The target is a Mur ligase family protein from Staphylococcus: MIEVTLEQIQEWIPCEIDNEYMDQGIQGVSIDSRDIKSQNLFIPFKGEHVDGHQYVAQALRDGAGASFYQKDTLLDENVEGPIIWVEDTLTALQQLAKAYLEFVNPQVIAVTGSNGKTTTKDMIESLLKPQFKVKKTQGNYNNEIGMPLTILELDIDTEISILEMGMSGFH

The starting binder is a nanobody, numbered sequentially along its chain: QVQLQESGGGLVQPGGSLRLSCAASGFTISNSPMRWYRQAPGEEREFVAFIPRSGSSTNYADSVKGRFTISRDNGKNTLYLQMNSLKPEDTAVYFCVAEVRGEPNSWGQGTQVTVSS

Here is the predicted structure of the unmutated complex.
């Protein structure tokens, strides 16, 4: 999974971060405030009925290392912790995933089709693991959110990424 | 206590310019992000502009991009909004907002801007 400092994020994507937080680390990402792991980057979205920014304070209290926050959204008075100001949180997620993929720079093996995808991934992994650092991931999300999240699951030292993909053909 | 006082509003013709000021006391303006909001009669408050603590990565509502500029003078502890090419739809009460973390957001009383021929 992604493991970087806020300074690295500022170098990679358009954002604004207060200088005192530049050495803060994040590990992995979450889009669900009910499923926060220690040092996650929380990514709120504005939904049709609910603005996810209302959960940023809770996510930081539950152990998130930082959160994205849209510049056009008033800061909740209960927010305490590192904020990464962005224009649009979905765009920022996609930009972060793109930058992370370029930084890890793995060889990508995409597995698609109707049957045998899990078995095929296991066989490819078994053949390559003796000589390479291999990460096998599930591409079960839609391309807009799910593919960025799948990319952010890569380990920083991954040499070969094996992706299960739908018919959309990301990459 | 944190206090914000807007000034510089008034009546102006379409195409004109105004500069709003927001004088801050009770805190150092460079220690928090600052915003301008506006509220037309019968409408909800609307985001106008954002300036981060660093001052470098400002943001604007689409309706004002290229016409309005948010800035501040840390020596005067004052936030500004330069409004150019004003339109009748810019008519509203304009508020500045200070976002001090761990505290309720602080709002000014507002200043009226009226754009009318």
């Amino acid at each position: 999974m992604i493991e970087v400092t806020l300074e690295q994020i500022q170098e990679w994507i358009p954002c604004e971060i207060d200088n005192e937080y530049m050495d803060q680390g994040i590990q992995g990402v979450s889009i669900d405030s009910r499923d926060i792991k220690s040092q996650n980057l929380f990514i709120p979205f504005k939904g049709e009925h609910v603005d996810g920014h209302q959960y940023v304070a809770q996510a930081l209290r539950d152990g998130a290392g930082a959160s994205f926050y849209q510049k056009d959204t008033l800061l909740d008075e209960n927010v305490e912790g590192p904020i990464i100001w962005v224009e649009d949180t979905l765009t920022a997620l996609q930009q972060l995933a793109k930058a992370y993929l370029e930084f890890v720079n793995p060889q990508v093996i995409a597995v698609t089709g109707s049957n045998g995808k899990t078995t095929t991934k296991d066989m490819i992994e078994s053949l390559l693991k003796p000589q390479f650092k291999v990460k096998k991931t599930q591409g079960n999300y839609n391309n807009e959110i799910g593919m960025p999240l799948t990319i952010l699951e890569l380990d920083i030292d991954t040499e070969i990424s094996i992706l299960e993909m739908g018919m959309s053909g990301f990459h | 206590q944190v206090q914000l006082q807007e000034s510089g509003g008034g009546l102006v013709q379409p195409g004109g310019s105004l500069r709003l000021s927001c004088a801050a006391s009770g805190f150092t303006i460079s220690n928090s992000p600052m915003r301008w909001y506006r509220q037309a009669p019968g409408e909800e408050r609307e985001f106008v502009a954002f300036i981060p603590r660093s001052g470098s990565s400002t943001n604007y509502a689409d309706s004002v991009k290229g016409r309005f500029t948010i800035s501040r003078d840390n020596g005067k502890n004052t936030l500004y909004l330069q409004m150019n090419s004003l339109k009748p739809e810019d008519t509203a009460v304009y508020f500045c907002v200070a976002e001090v973390r761990g505290e309720p957001n602080s709002w000014g009383q507002g200043t009226q801007v009226t754009v009318s021929s």

All structures and outcomes here are a model's predictions, plausible but never measured.

Binder Arg101, in CDR3, forms a salt bridge with target Asp18, touches Leu75 and Ile83, and hydrogen-bonds to the Gly81 backbone. Does Arg101Asn reduce the binder's hold on the target?

Prediction: Yes, greatly. The model finds no reliable placement for this variant. Short, neutral asparagine probably cannot replace arginine's reach and charge.

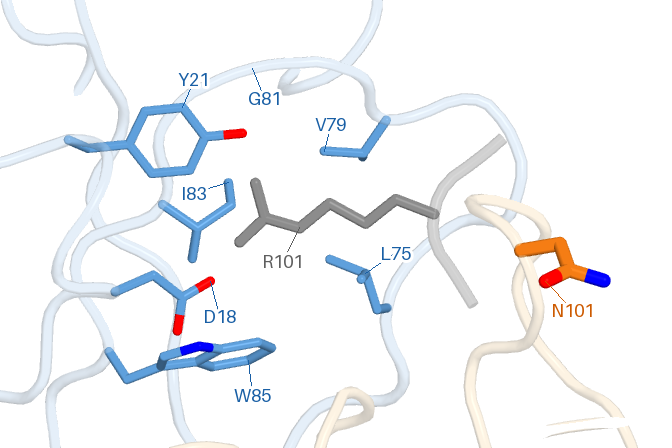
Arg101Asn is overlaid on the reference pose, with the old side chain gray, the new one orange and target residues, including Asp18, Leu75, Gly81 and Ile83, blue. In every panel, a dashed line is a polar contact in that particular model; the text follows the consensus of the predictions, so the two can differ.

Binder Ser54, in CDR2, hydrogen-bonds to target Glu16. Does the Ser54Ala variant gain or lose affinity?

Prediction: It loses a great deal, and its binding position becomes uncertain. The likely cause is removal of the hydroxyl that bonds to Glu16.

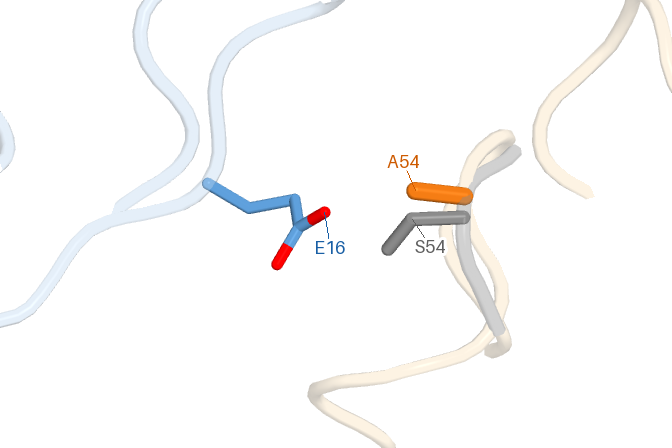
Ser54Ala is shown with target Glu16.

Binder Ser57, in CDR2, rests against target Glu16 and hydrogen-bonds to Lys71 through both backbone and side chain. Does Ser57Glu improve affinity?

Prediction: No, affinity drops sharply. No dependable complex emerges. Glutamate may be too large here, and Glu16 may repel its charge.

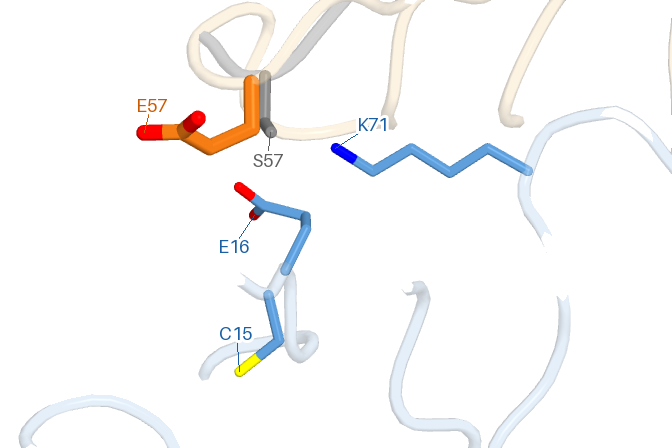
Ser57Glu is shown with target Cys15, Glu16 and Lys71.

Is there any binding benefit from Ser57Thr, at the same binder serine beside target Glu16 and Lys71?

Prediction: None; it is a serious liability. The model cannot settle how this variant binds. Threonine keeps a hydroxyl but adds a methyl branch, which suggests that space is tight.

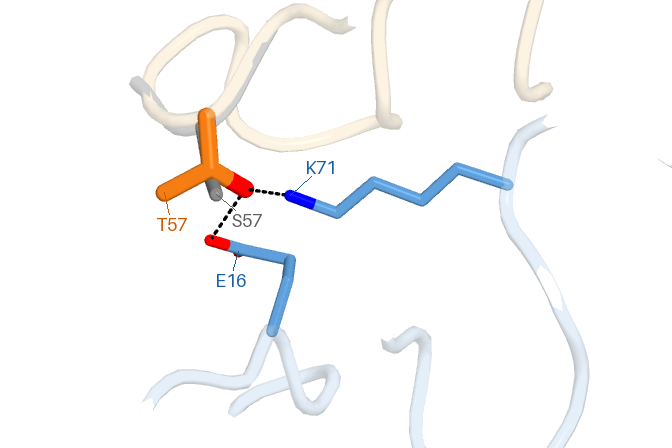
Ser57Thr is shown with target Glu16 and Lys71.

Binder Arg35, in CDR1, hydrogen-bonds to the backbone of target Lys71 and Thr73 and lies against Leu74. Does Arg35Phe make the binder less sticky?

Prediction: Yes, far less sticky, with no trustworthy bound arrangement. A phenyl ring cannot donate those hydrogen bonds, which probably explains the loss.

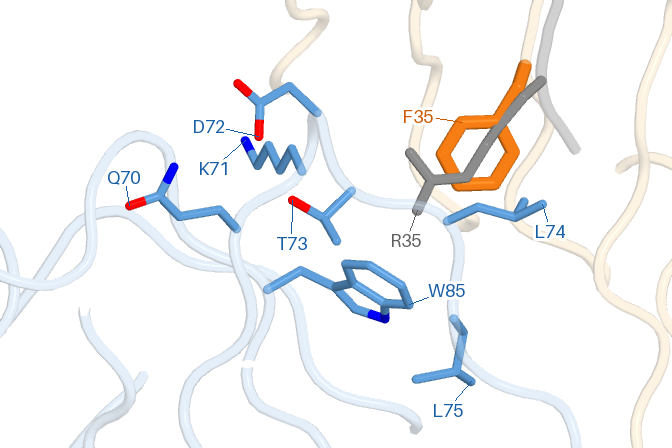
Arg35Phe is shown with target Gln70 through Leu75 and Trp85.

Binder Phe50, in CDR2, sits against target Lys71 and Trp85. Does Phe50Arg leave binding intact?

Prediction: No, it impairs binding. Arginine keeps both contacts and adds a salt bridge to target Glu16, while binder Asn59 and Arg101 gain hydrogen bonds to target Glu87 and Tyr21, respectively. However, binder Ser54 and Ser56 lose their bonds to Glu16, and binder Arg53 loses its packing against target Asp18. The new charge may displace Glu16's existing partners.

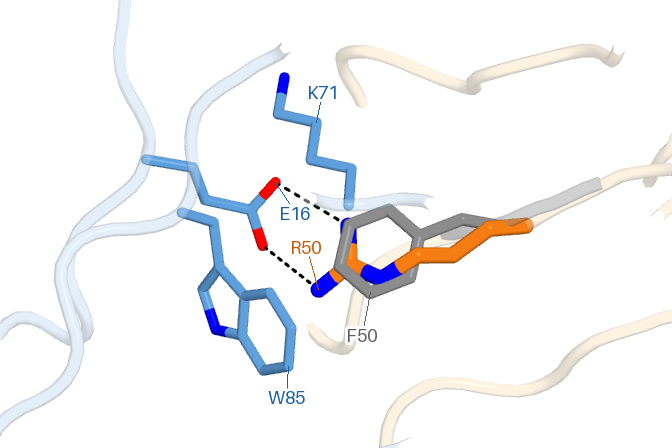
Phe50Arg is shown with target Glu16, Lys71 and Trp85.

Ser57Gly removes the binder side chain that touches target Glu16 and bonds to Lys71. Does it reduce the binder's hold?

Prediction: No, the hold becomes firmer, and this variant becomes the reference. The glycine backbone hydrogen-bonds to both residues. Binder Arg101 gains a bond to target Tyr21, while binder Ser56 loses its bond to Glu16. Glycine's small size and flexibility probably let the loop fit where glutamate and threonine crowd it.

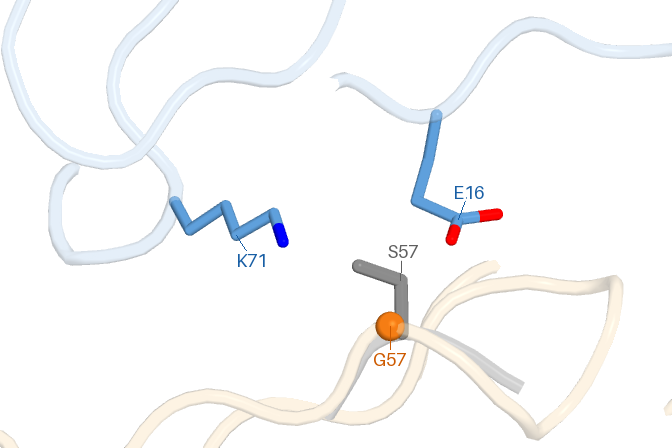
Ser57Gly is shown with target Glu16 and Lys71.

Binder Asn59, in CDR2, leans on target Lys71. Does the Asn59Ser variant gain or lose affinity?

Prediction: It gains affinity and becomes the reference. Serine keeps the Lys71 contact and hydrogen-bonds to target Glu87. That bond seems to outweigh reduced packing between binder Pro33 and target Trp85.

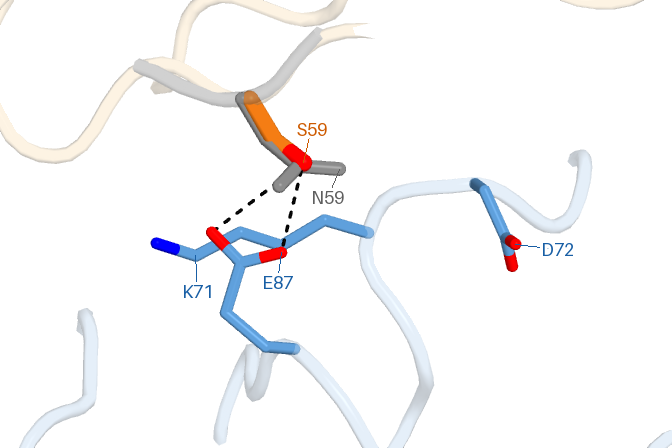
Asn59Ser is shown with target Lys71, Asp72 and Glu87.

In this reference, binder Arg101 still engages target Asp18, Leu75, Gly81 and Ile83. Does Arg101Asn improve affinity in this setting?

Prediction: No, affinity drops steeply. Asparagine makes no consistent target contact. Binder Glu99 loses its hydrogen bond to the target's Leu75 backbone, although binder Asn105 gains contact with Leu74. Arginine's length and charge again appear important.

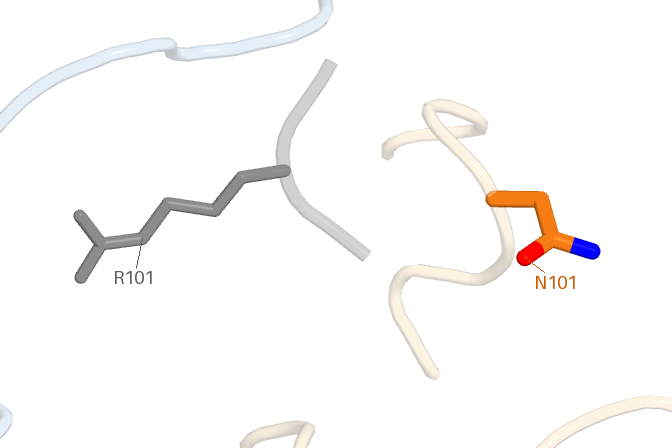
Arg101Asn is shown with the reference binder overlaid on the new pose and no target residue near enough to draw.

Binder Pro33, in CDR1, only grazes target Trp85. Is there any binding benefit from Pro33Val?

Prediction: Yes, there is a benefit, and this variant becomes the reference. Valine nestles against Trp85, and binder Gly102 gains a backbone-to-backbone hydrogen bond with target Val79. The branched, nonpolar side chain probably covers the aromatic ring better.

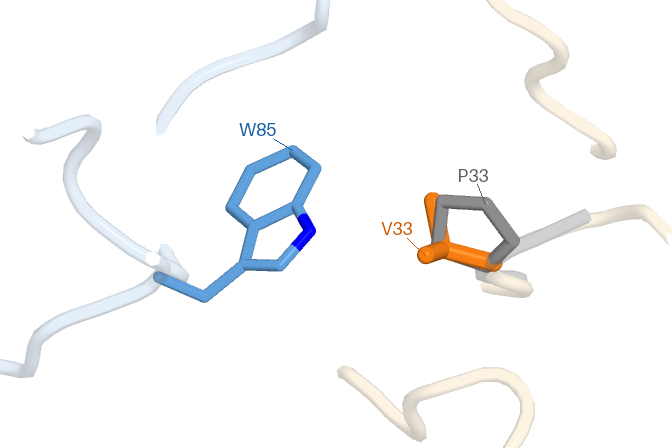
Pro33Val is shown with target Trp85.

Binder Ser56, in CDR2, now just brushes target Glu16. Does Ser56His make the binder less sticky?

Prediction: No, it is about equally sticky, so the reference stands. Histidine also makes only marginal contact, suggesting that this side chain contributes little.

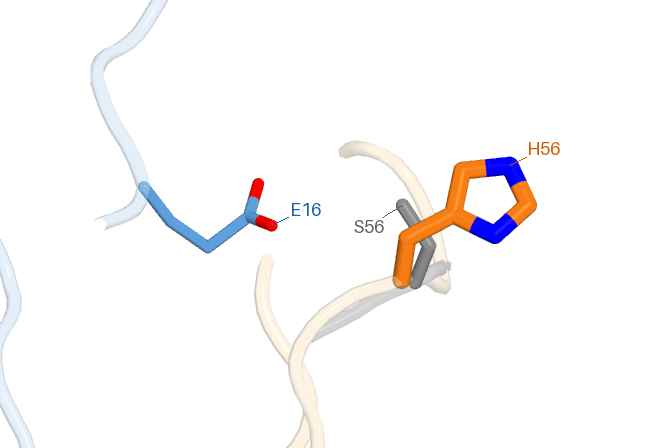
Ser56His is shown with target Glu16.

Binder Arg35 bonds to the target backbone at Lys71 and Thr73 and touches Leu74. Does Arg35Lys leave binding intact?

Prediction: Yes, essentially untouched, and the reference keeps arginine. Lysine preserves both bonds and contacts target Trp85 instead of Leu74. Binder Arg101 gains contact with target Tyr21, while binder Ser54 loses its Glu16 bond, here without net cost. A long, positive hydrogen-bond donor seems sufficient at position 35.

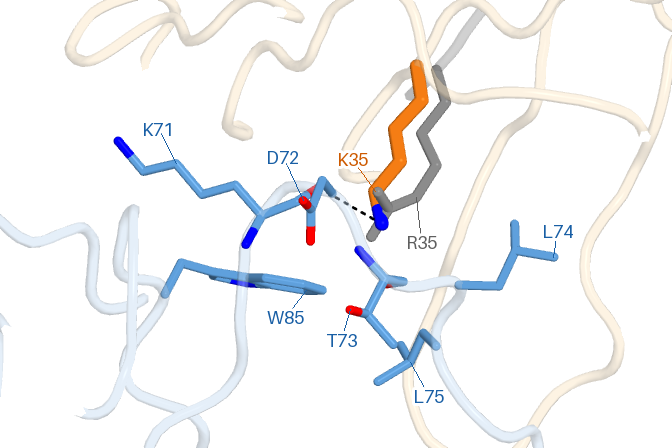
Arg35Lys is shown with target Lys71 through Leu75 and Trp85.

Binder Arg53, in CDR2, lies against target Asp18 and forms salt bridges with it and Glu20. Does Arg53Lys reduce the binder's hold?

Prediction: No, the hold is about the same, and the reference stays. Lysine retains the Asp18 interactions but loses the Glu20 bridge, which therefore looks dispensable.

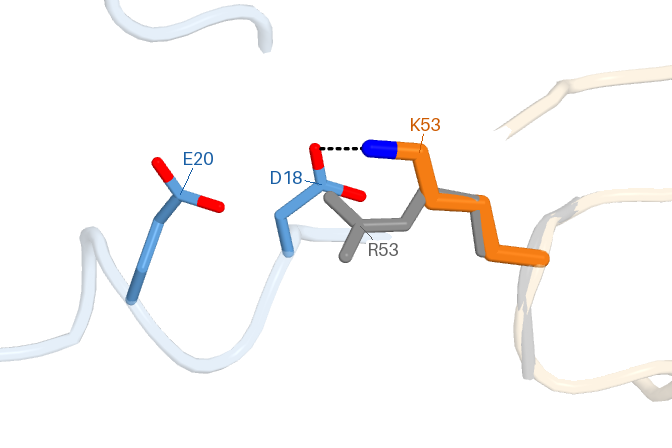
Arg53Lys is shown with target Asp18 and Glu20.

Phe50Asn replaces the binder ring that rests on target Lys71 and Trp85. Does this variant gain or lose affinity?

Prediction: It loses heavily, and the model cannot place it with confidence. Small, polar asparagine probably gives up packing that even arginine preserves.

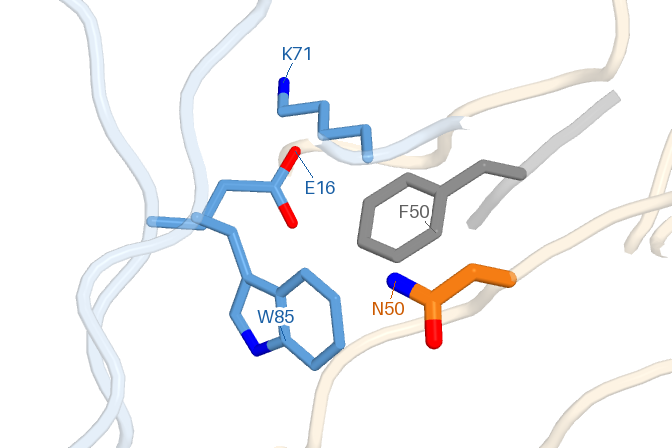
Phe50Asn is shown with target Glu16, Lys71 and Trp85.

Does Ser56Phe, at the binder serine that skims target Glu16, improve affinity?

Prediction: No, affinity is roughly steady, and the mutation is not kept. The ring scarcely reaches Glu16, so it probably adds little packing. Binder Gly102 gains a backbone-to-backbone bond with target Glu77, without evident benefit.

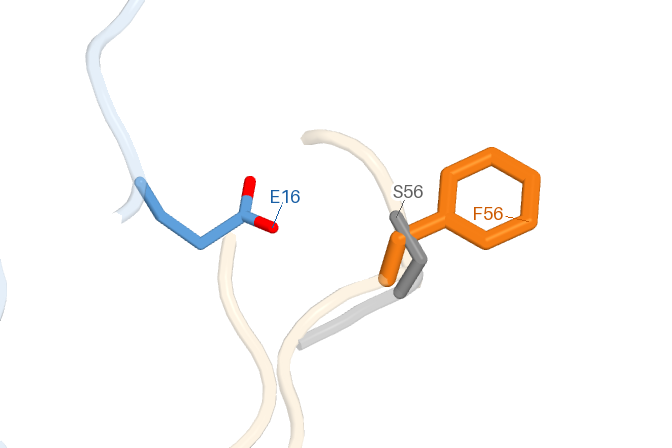
Ser56Phe is shown with target Glu16.

Binder Val97, in CDR3, makes glancing contact with target Leu74. Is there any binding benefit from Val97Phe?

Prediction: None; it is a major liability. Phenylalanine presses against Leu74, and binder Arg101 gains a hydrogen bond to target Tyr21. But binder Glu99 loses its Leu74 contact, and binder Gly102 its bond to target Val79. The bulky ring may push CDR3 out of position.

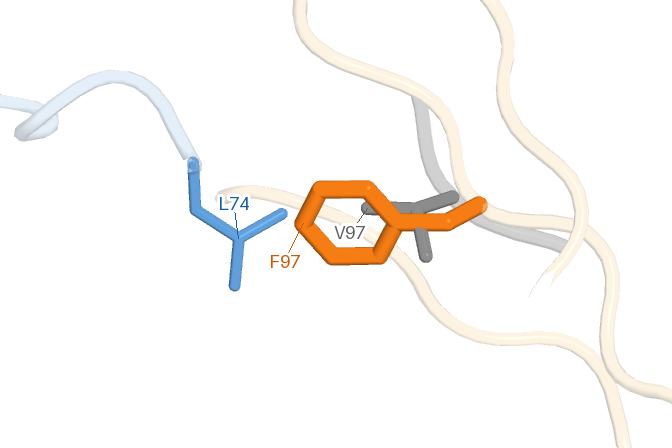
Val97Phe is shown with target Leu74.

Ser56Asp puts a negative charge where the binder lightly touches target Glu16. Does the binder become less sticky?

Prediction: No, it is about as sticky, and the reference is unchanged. Aspartate hardly meets Glu16, while binder Arg101 gains contact with target Tyr21. Position 56 is probably too peripheral for repulsion to matter.

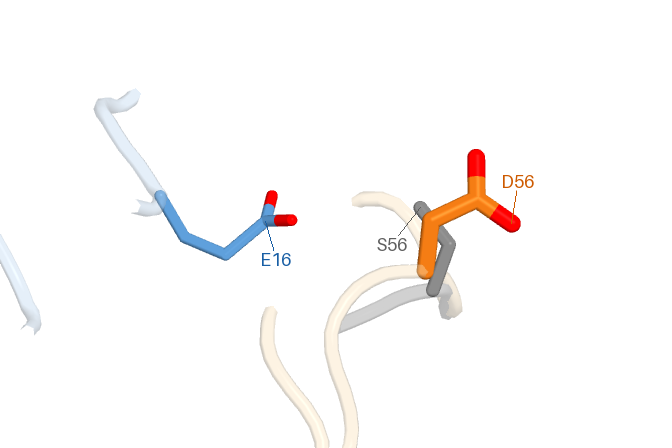
Ser56Asp is shown with target Glu16.

Binder Gly102, in CDR3, shares a backbone-to-backbone hydrogen bond with target Val79. Does Gly102Ile leave binding intact?

Prediction: No, it severely impairs binding. The backbone bonds to target Asn78 instead. Binder Arg101 switches its salt bridge from target Asp18 to Glu20, binder Arg53 loses its Glu20 bridge, and binder Asn105 replaces Glu99 against target Leu74. A bulky, branched residue probably cannot adopt the loop shape that glycine allows.

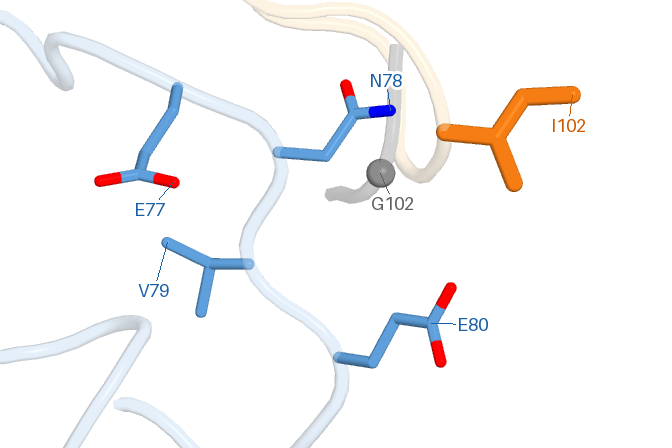
Gly102Ile is shown with target Glu77, Asn78, Val79 and Glu80.

The best design carries Pro33Val, Ser57Gly and Asn59Ser. It has a confidently modelled interface and is predicted to bind far better than the starting nanobody.

Its sequence is: QVQLQESGGGLVQPGGSLRLSCAASGFTISNSVMRWYRQAPGEEREFVAFIPRSGSGTSYADSVKGRFTISRDNGKNTLYLQMNSLKPEDTAVYFCVAEVRGEPNSWGQGTQVTVSS

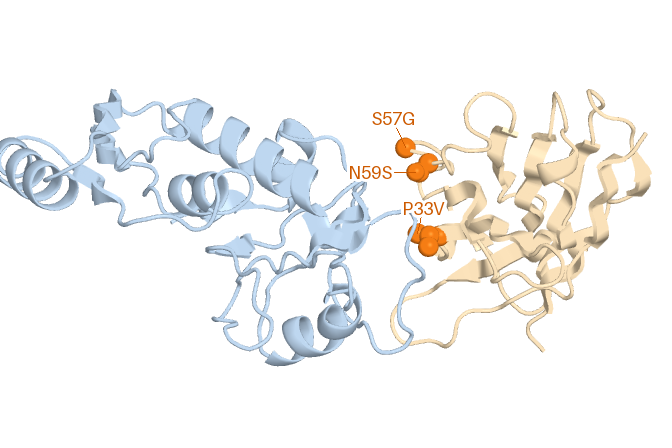
The final complex shows the target in pale blue and the binder in pale orange, with mutated side chains as orange spheres.

The predictions favor a binder that meets the target's acidic residues and exposed backbone with long, positive side chains. On the binder, that means Arg101 and either arginine or lysine at 53 facing target Asp18, plus arginine or lysine at 35 for the target backbone at Lys71 and Thr73. Serines at binder positions 54 and 59 supply hydroxyls to target Glu16 and Glu87, while nonpolar binder Val33 and Phe50 cover target Trp85. Binder Tyr37, Glu99, Asn105 and Trp107 engage target Leu74 and Leu75, although no variant tests these positions.

The predictions also favor glycine at binder positions 57 and 102, where the backbone itself bonds to the target, whereas position 56 tolerates varied side chains. They argue against adding bulk at 57, 97 or 102, replacing the ring at 50 with a polar or charged group, shortening Arg101, or removing the hydrogen-bond donors at 35 and 54.